# Reading a minibinder interface on a Chloroflexota glycosyltransferase

## The target and its site

The target is a glycosyltransferase from Chloroflexota, and the chain used here may be one domain of it. Enzymes of this class transfer a sugar from an activated donor to an acceptor.

Target sequence: MTRRALIVMAKQPVAGQTKTRLSPPLSPSEAAELYTCLLLDTLEAVRDAARQLTLRPFIAFYPAQGQSEFQALAPDFQLLAQRGYNLSERLSGALLSVQKQGYDQVTAINSDSPALPATFLVQAYSELNDPGVDIVLGPCDDGGYYLIGWKRPYPNLVRDVTMSTPTVLADTVAMALDIGLRVAMLPHWYDVDDAAALSRLQASGHAGQHVKEFIGRSQPNL

The binder is a 63-residue minibinder whose contacts come mostly from four strands and the loops beside them.

Starting binder sequence: MTEEDRKLAEELVRKAMEEYENSDSDYLYKKQENVSVYLAPGYLIVEVGNRVFLFRIPEKKKR

The site on the target combines three kinds of surface. A greasy helical stretch offers Leu169, Ala170, Val173 and Ala174, with Asp171 among them. A loop region contributes Asp141, Asp142, Gly143, Pro166, Thr167 and His188. Strand residues Pro139, Val183 and Met185 complete the surface, and two more acids, Glu127 and Asp130, are also within the site.

In the starting design, the binder's Tyr27 and Tyr29 face the loops, Tyr38 reaches Leu169 and His188, and Tyr43, Ile45 and Leu54 cover the helix. Glu47 and Val52 meet the strand residues. One blemish is the binder's Arg51, which lies close to the target's Arg182, a pairing of like charges.

Structures and outcomes alike are computed: the verdicts below rest on predicted interface scores, not on measured affinities. Each round is compared with the baseline, the best design so far, and a mutation is carried forward only when its round replaces that baseline.

## The helix face and the Asp141–Pro166 loops

Round 1 is p.Tyr43Asp, on strand 3. In the baseline, Tyr43 lies against the target's Thr167 and Ala170. In simulations of the complex, the p.Tyr43Asp variant is predicted to bind far less favorably than the baseline, which is unchanged. The model finds no placement reliable enough to show what Asp43 touches. A likely reason is charge, since the new acid would sit in the neighborhood of the target's Asp171.

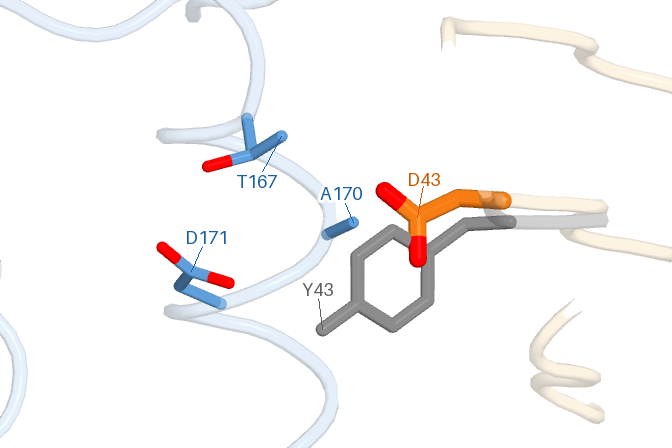
Close-up of p.Tyr43Asp with the target's Thr167, Ala170 and Asp171; the old side chain is gray, the new one orange and the target's residues blue. Here and below, any dashes link polar atoms that lie close in one sampled model; the description keeps to bonds found in a majority of the models.

Round 2 is p.Ile45Leu, two residues along the same strand. Ile45 rests on Ala170 and Val173 of the target helix. The predicted effect is unfavorable for binding, a plain loss, and the baseline stays. No dependable pose emerges for Leu45. Both side chains are greasy and similar in size, so the contacts leave this result unexplained.

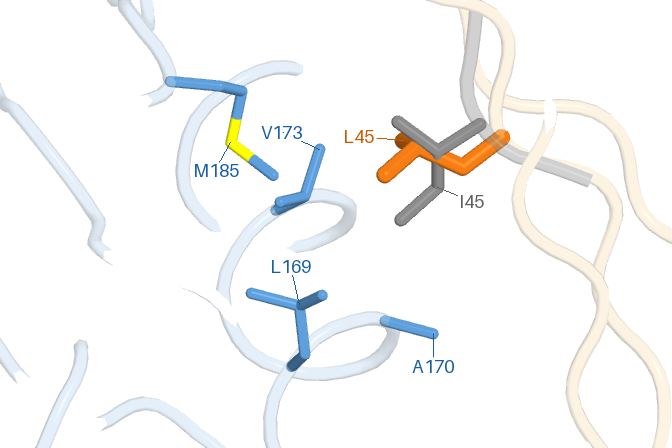
Close-up of p.Ile45Leu with the target's Leu169, Ala170, Val173 and Met185.

Round 3 is p.Tyr27Asp, in the loop before strand 1. Tyr27 covers Asp141, Asp142, Gly143 and Pro166, and its side chain hydrogen-bonds to the target backbone at Asp142 and Pro166. When p.Tyr27Asp is modeled, the complex is predicted to be strongly destabilized, so the baseline holds. The variant's contacts cannot be read with confidence. Repulsion is the probable cause, because the mutation brings a negative charge toward two target aspartates.

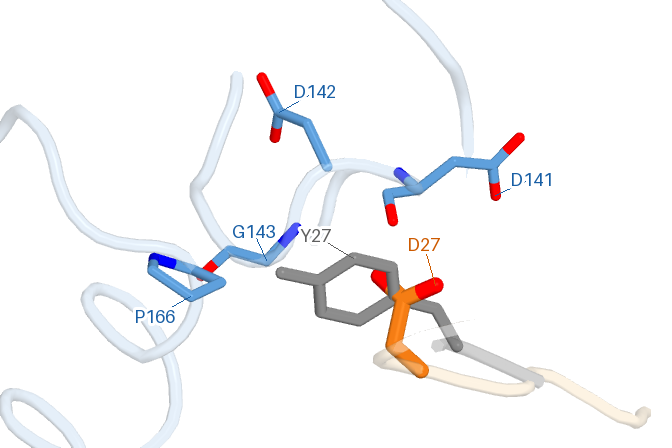
Close-up of p.Tyr27Asp with the target's Asp141, Asp142, Gly143 and Pro166.

Round 4 is p.Tyr27Ser, at the same position and with the same starting contacts. For this variant, the predicted binding affinity improves, and Ser27 is carried forward. The serine side chain hydrogen-bonds to the backbone of Asp141. Elsewhere, the binder's Pro41 now meets Pro166 and Thr167, while Glu47 loses a hydrogen bond to the Met185 backbone, Val52 loses Val183 and Leu54 loses Ala170. Serine is polar but uncharged, which may be why it avoids the penalty suggested for aspartate.

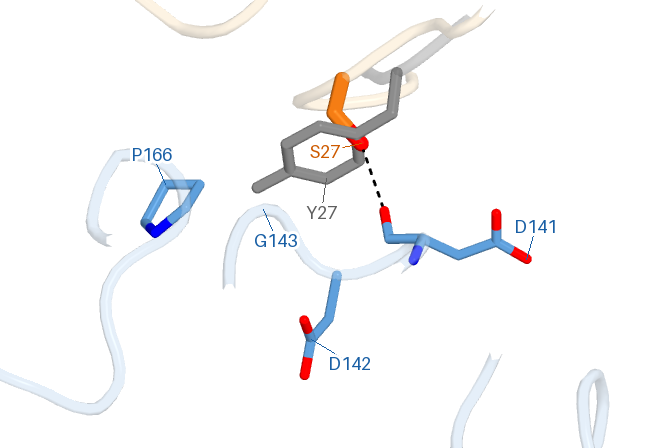
Close-up of p.Tyr27Ser with the target's Asp141, Asp142, Gly143 and Pro166.

## Around His188 and Thr167

Round 5 is p.Tyr29Glu, on strand 1. Tyr29 has one contact, stacking its bulk against the target's His188. In simulations of the complex, p.Tyr29Glu is predicted to bind far less favorably than the baseline, which remains in place. The glutamate has no trustworthy modeled position. Losing the aromatic surface that faces His188 is the likeliest explanation.

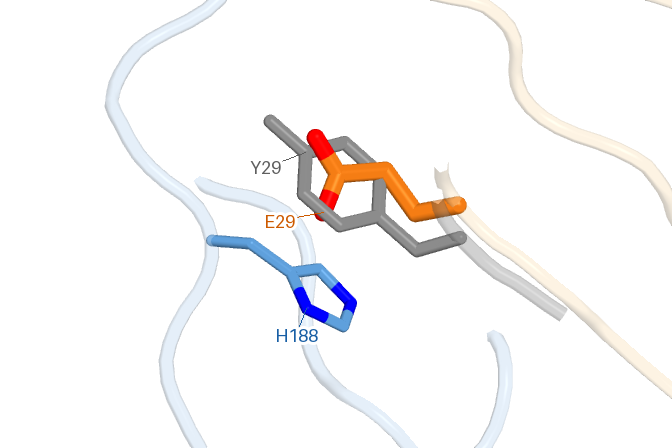
Close-up of p.Tyr29Glu with the target's His188.

Round 6 is p.Ala40Ser, on strand 2. Ala40 makes only marginal contact with the target's Pro166 and Thr167. The predicted effect is favorable for binding, and Ser40 joins Ser27 in the baseline. The serine now sits firmly against Thr167, and the binder's Ile45 picks up Leu169. A slightly larger, polar side chain probably suits the neighboring threonine better than alanine does.

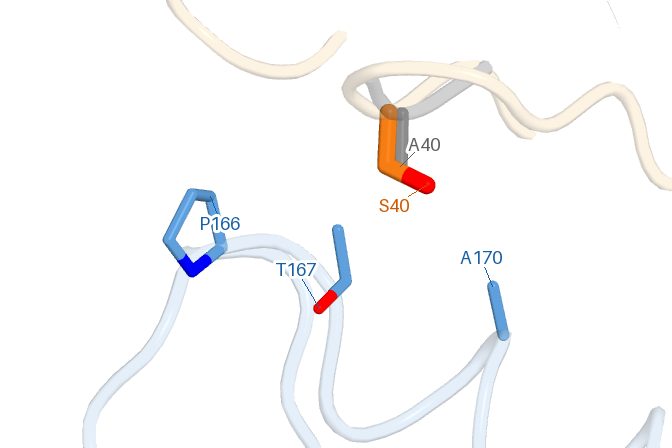
Close-up of p.Ala40Ser with the target's Pro166, Thr167 and Ala170.

## Loop residues 27 and 50 and the target's acids

Round 7 combines p.Ser27Tyr and p.Asn50Arg, both in loops. Ser27 hydrogen-bonds to the Asp141 backbone, while Asn50 only grazes the target's Val183. When the pair is modeled, the complex is predicted to be stabilized, and both mutations are carried forward, returning position 27 to tyrosine. Tyr27 now contacts Asp141, Gly143 and His188 and hydrogen-bonds to His188. Arg50 forms salt bridges with Glu127 and Asp130. Opposite charges make the arginine an attractive explanation, but the two mutations came together and their shares cannot be separated here.

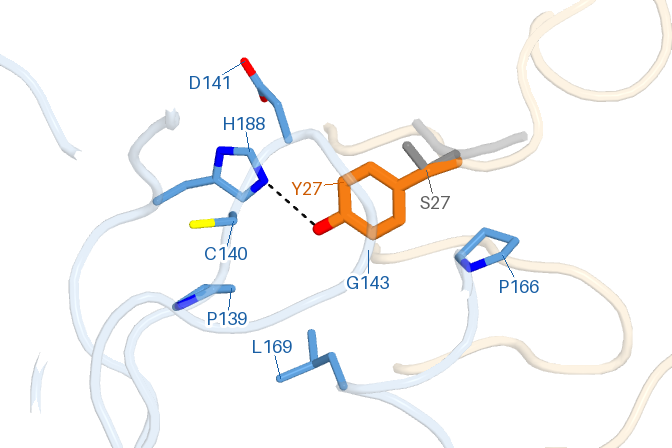
Close-up of p.Ser27Tyr with the target's Pro139, Cys140, Asp141, Gly143, Pro166, Leu169 and His188.

Round 8 combines p.Tyr27Glu and p.Tyr29Thr. In the baseline, Tyr27 has the contacts just described and Tyr29 lies against His188. For the double variant, the predicted binding affinity declines sharply, and the baseline is kept. Neither new side chain can be placed with confidence. An acid near Asp141 and the loss of an aromatic at 29 could each contribute, and this round does not say which matters more.

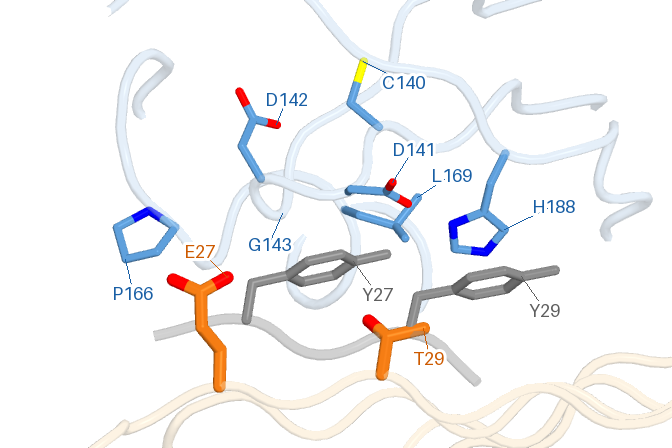
Close-up of p.Tyr27Glu and p.Tyr29Thr with the target's Cys140, Asp141, Asp142, Gly143, Pro166, Leu169 and His188.

## Met185 and the Asp171 side of the helix

Round 9 is p.Glu47Met, on strand 3. Glu47 lies against the target's Met185. In simulations of the complex, p.Glu47Met is predicted to bind far less favorably than the baseline, which does not change. Met47 still covers Met185, though the binder's Tyr27 loses its packing against His188. These contacts do not account for so large a drop.

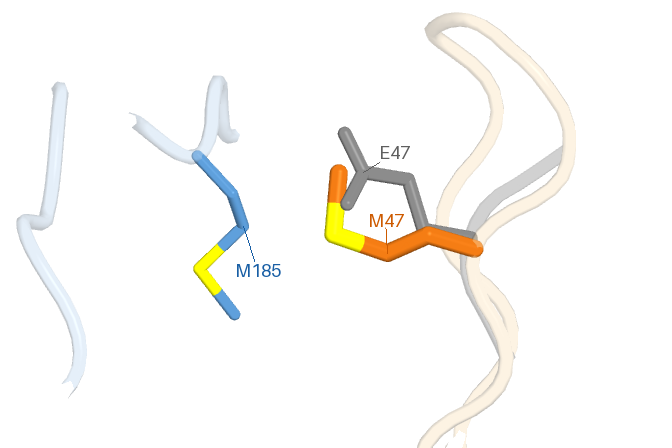
Close-up of p.Glu47Met with the target's Met185.

Round 10 combines p.Tyr43Lys and p.Glu47Val. Tyr43 covers Thr167 and Ala170 and now hydrogen-bonds to Asp171, while Glu47 sits on Met185. The predicted effect is neutral for binding, so neither mutation is carried forward. Lys43 contacts Ala170 and Ala174 and forms a salt bridge with Asp171. Val47 scarcely reaches Met185, but the binder's Val52 gains Val183. The new charge pair may offset the lost aromatic contact, although the partner mutation clouds that reading.

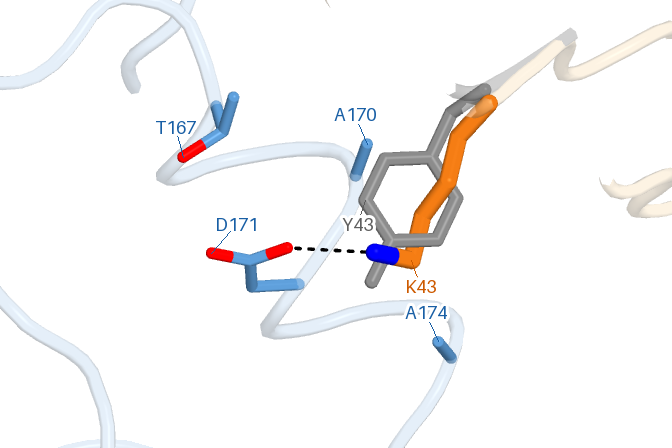
Close-up of p.Tyr43Lys with the target's Thr167, Ala170, Asp171 and Ala174.

## The loops again, and strand 1

Round 11 combines p.Tyr27Arg and p.Arg50Asn. Tyr27 holds Asp141, Gly143 and His188, and Arg50 holds Glu127 and Asp130. When both changes are modeled, the complex is predicted to be strongly destabilized, and the baseline stands. Arg27 hydrogen-bonds to the Asp142 backbone and touches Asp142 and Pro166, Asn50 barely meets Val183, and the binder's Leu54 gains Ala170. Loss of the salt bridges at position 50 probably contributes, but the share due to Arg27 is unresolved.

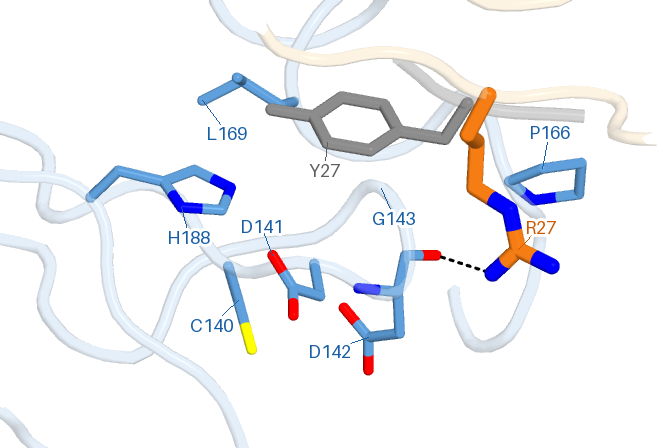
Close-up of p.Tyr27Arg with the target's Cys140, Asp141, Asp142, Gly143, Pro166, Leu169 and His188.

Round 12 is p.Asp26Glu, in the same loop as Tyr27. Asp26 rests against the target's Pro166. For this variant, the predicted binding affinity holds about steady, and Asp26 is retained. Glu26 makes the same contact. The charge is also preserved, so a near-neutral result is unsurprising.

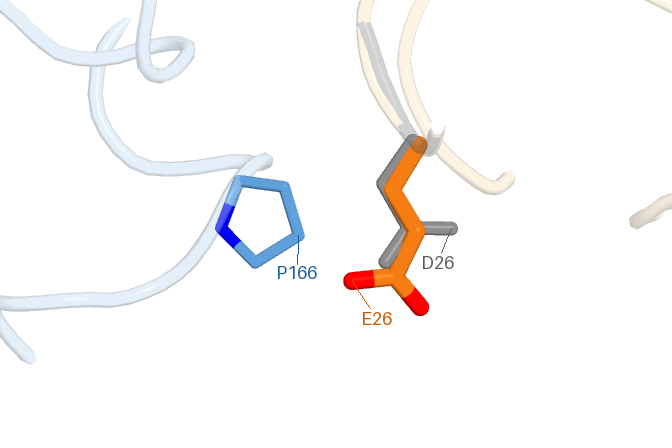
Close-up of p.Asp26Glu with the target's Pro166.

Round 13 is p.Tyr29Ile. Tyr29 still packs against His188 in the baseline. In simulations of the complex, p.Tyr29Ile is predicted to bind far less favorably, leaving the baseline as it was. The binder shifts on the target, and Ile29 just brushes Gly143 and Pro166. Tyr27 trades Asp141 and Gly143 for Pro166 and Thr167, Asp26 leaves Pro166, and the binder's Lys31 moves onto His188. Isoleucine is greasy but not aromatic, which suggests that bulk alone does not replace tyrosine beside this histidine.

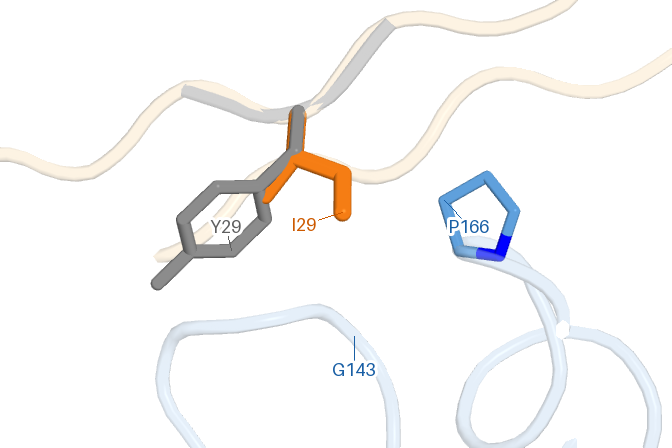
Close-up of p.Tyr29Ile, with the old binder laid onto the new pose and the target's Gly143 and Pro166 drawn.

## Strands 2 and 3, with another look at residue 27

Round 14 is p.Ile45Asp. Ile45 sits on Ala170 and Val173. The predicted effect is strongly unfavorable for binding, and isoleucine stays. No reliable pose is available for the aspartate. Burying a charge against greasy helix residues is a likely cost.

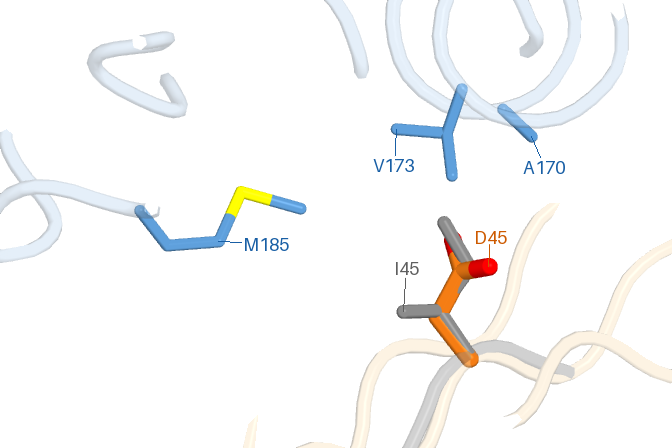
Close-up of p.Ile45Asp, with the variant laid onto the earlier design's pose and the target's Ala170, Val173 and Met185 drawn.

Round 15 is p.Tyr38Gly, on strand 2. Tyr38 spans the target's Pro139, Leu169 and Met185. When p.Tyr38Gly is modeled, the complex is predicted to be destabilized, plainly though not drastically, and the baseline remains. Gly38 has no lasting contact with the target. Tyr27 also loses its packing on His188, while Leu54 gains Ala170. With no side chain, glycine presumably cannot cover the surface that tyrosine did.

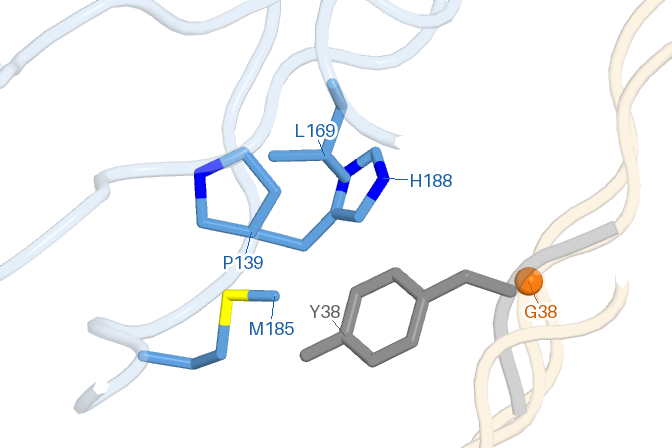
Close-up of p.Tyr38Gly with the target's Pro139, Leu169, Met185 and His188.

Round 16 is p.Tyr27Thr. Tyr27 contacts Asp141, Gly143 and His188 and hydrogen-bonds to His188. For this variant, the predicted binding affinity stays about level, and the baseline keeps its tyrosine. Thr27 hydrogen-bonds to the Asp141 backbone and touches Pro166. A small, uncharged polar side chain seems able to stand in for the aromatic one here.

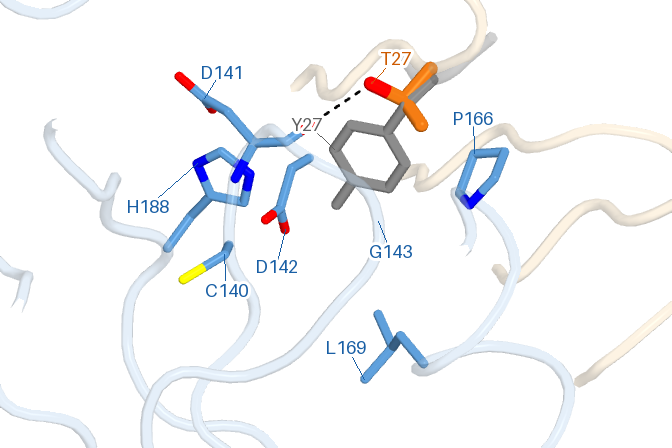
Close-up of p.Tyr27Thr with the target's Cys140, Asp141, Asp142, Gly143, Pro166, Leu169 and His188.

Round 17 is p.Glu47Asp. Glu47 lies against Met185. In simulations of the complex, p.Glu47Asp is predicted to bind about as favorably as the baseline, so Glu47 is kept. Asp47 maintains the Met185 contact. The same charge on a slightly shorter side chain appears to be enough.

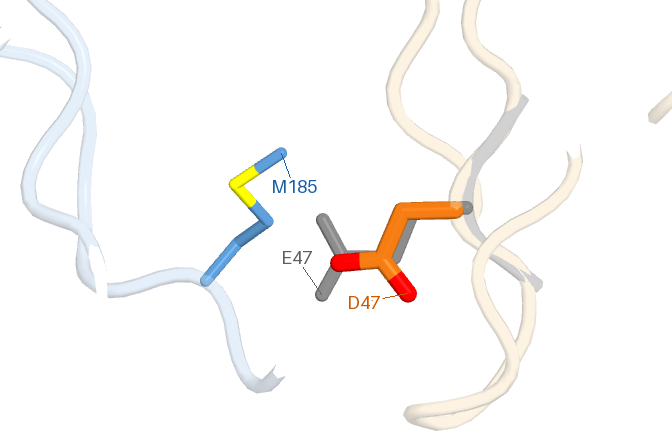
Close-up of p.Glu47Asp with the target's Met185.

## What this site wants from a binder

The overall best is the design from round 7. Because position 27 ends as the tyrosine it began with, only p.Ala40Ser and p.Asn50Arg separate it from the start, and it is predicted to bind far better.

Final binder sequence: MTEEDRKLAEELVRKAMEEYENSDSDYLYKKQENVSVYLSPGYLIVEVGRRVFLFRIPEKKKR

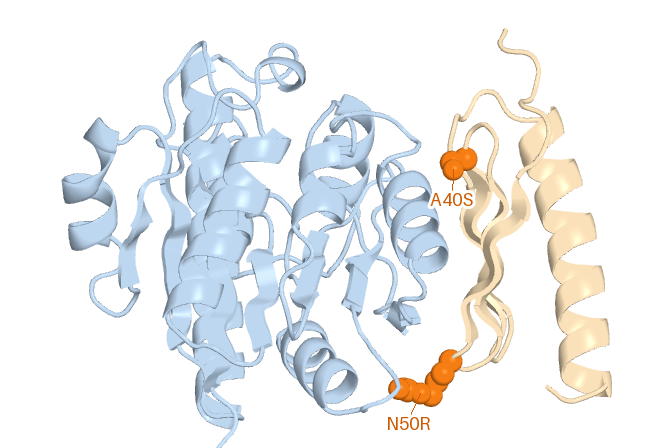
The whole final complex, with the target pale blue, the binder pale orange and the side chains that differ from the start shown as orange spheres.

The predictions favor an aromatic residue at position 29, facing His188: glutamate and isoleucine each fare far worse, as does threonine alongside a second change. They also favor tyrosine at 38, where its side chain covers Pro139, Leu169 and Met185. At 45, isoleucine is preferred over Ala170 and Val173; leucine is worse and aspartate much worse.

Near Asp171, position 43 accepts tyrosine and perhaps lysine, but not aspartate. Position 27 is flexible among uncharged polar side chains, while acids there are disfavored, with the glutamate evidence clouded by its partner. Arginine at 27 remains uncertain. Serine at 40 is a small change with a predicted gain.

Arginine at 50 is well matched to Glu127 and Asp130, and its value is supported, though never isolated, by the rounds that add and remove it. Acids are acceptable at 26 and 47, where swapping aspartate and glutamate matters little. Methionine at 47 is best avoided, even though the contacts do not show why.

The broader lesson is to match each patch: greasy side chains over the helix, an aromatic at His188, positive charge toward the acids, and no new negative charge near Asp141, Asp142 or Asp171.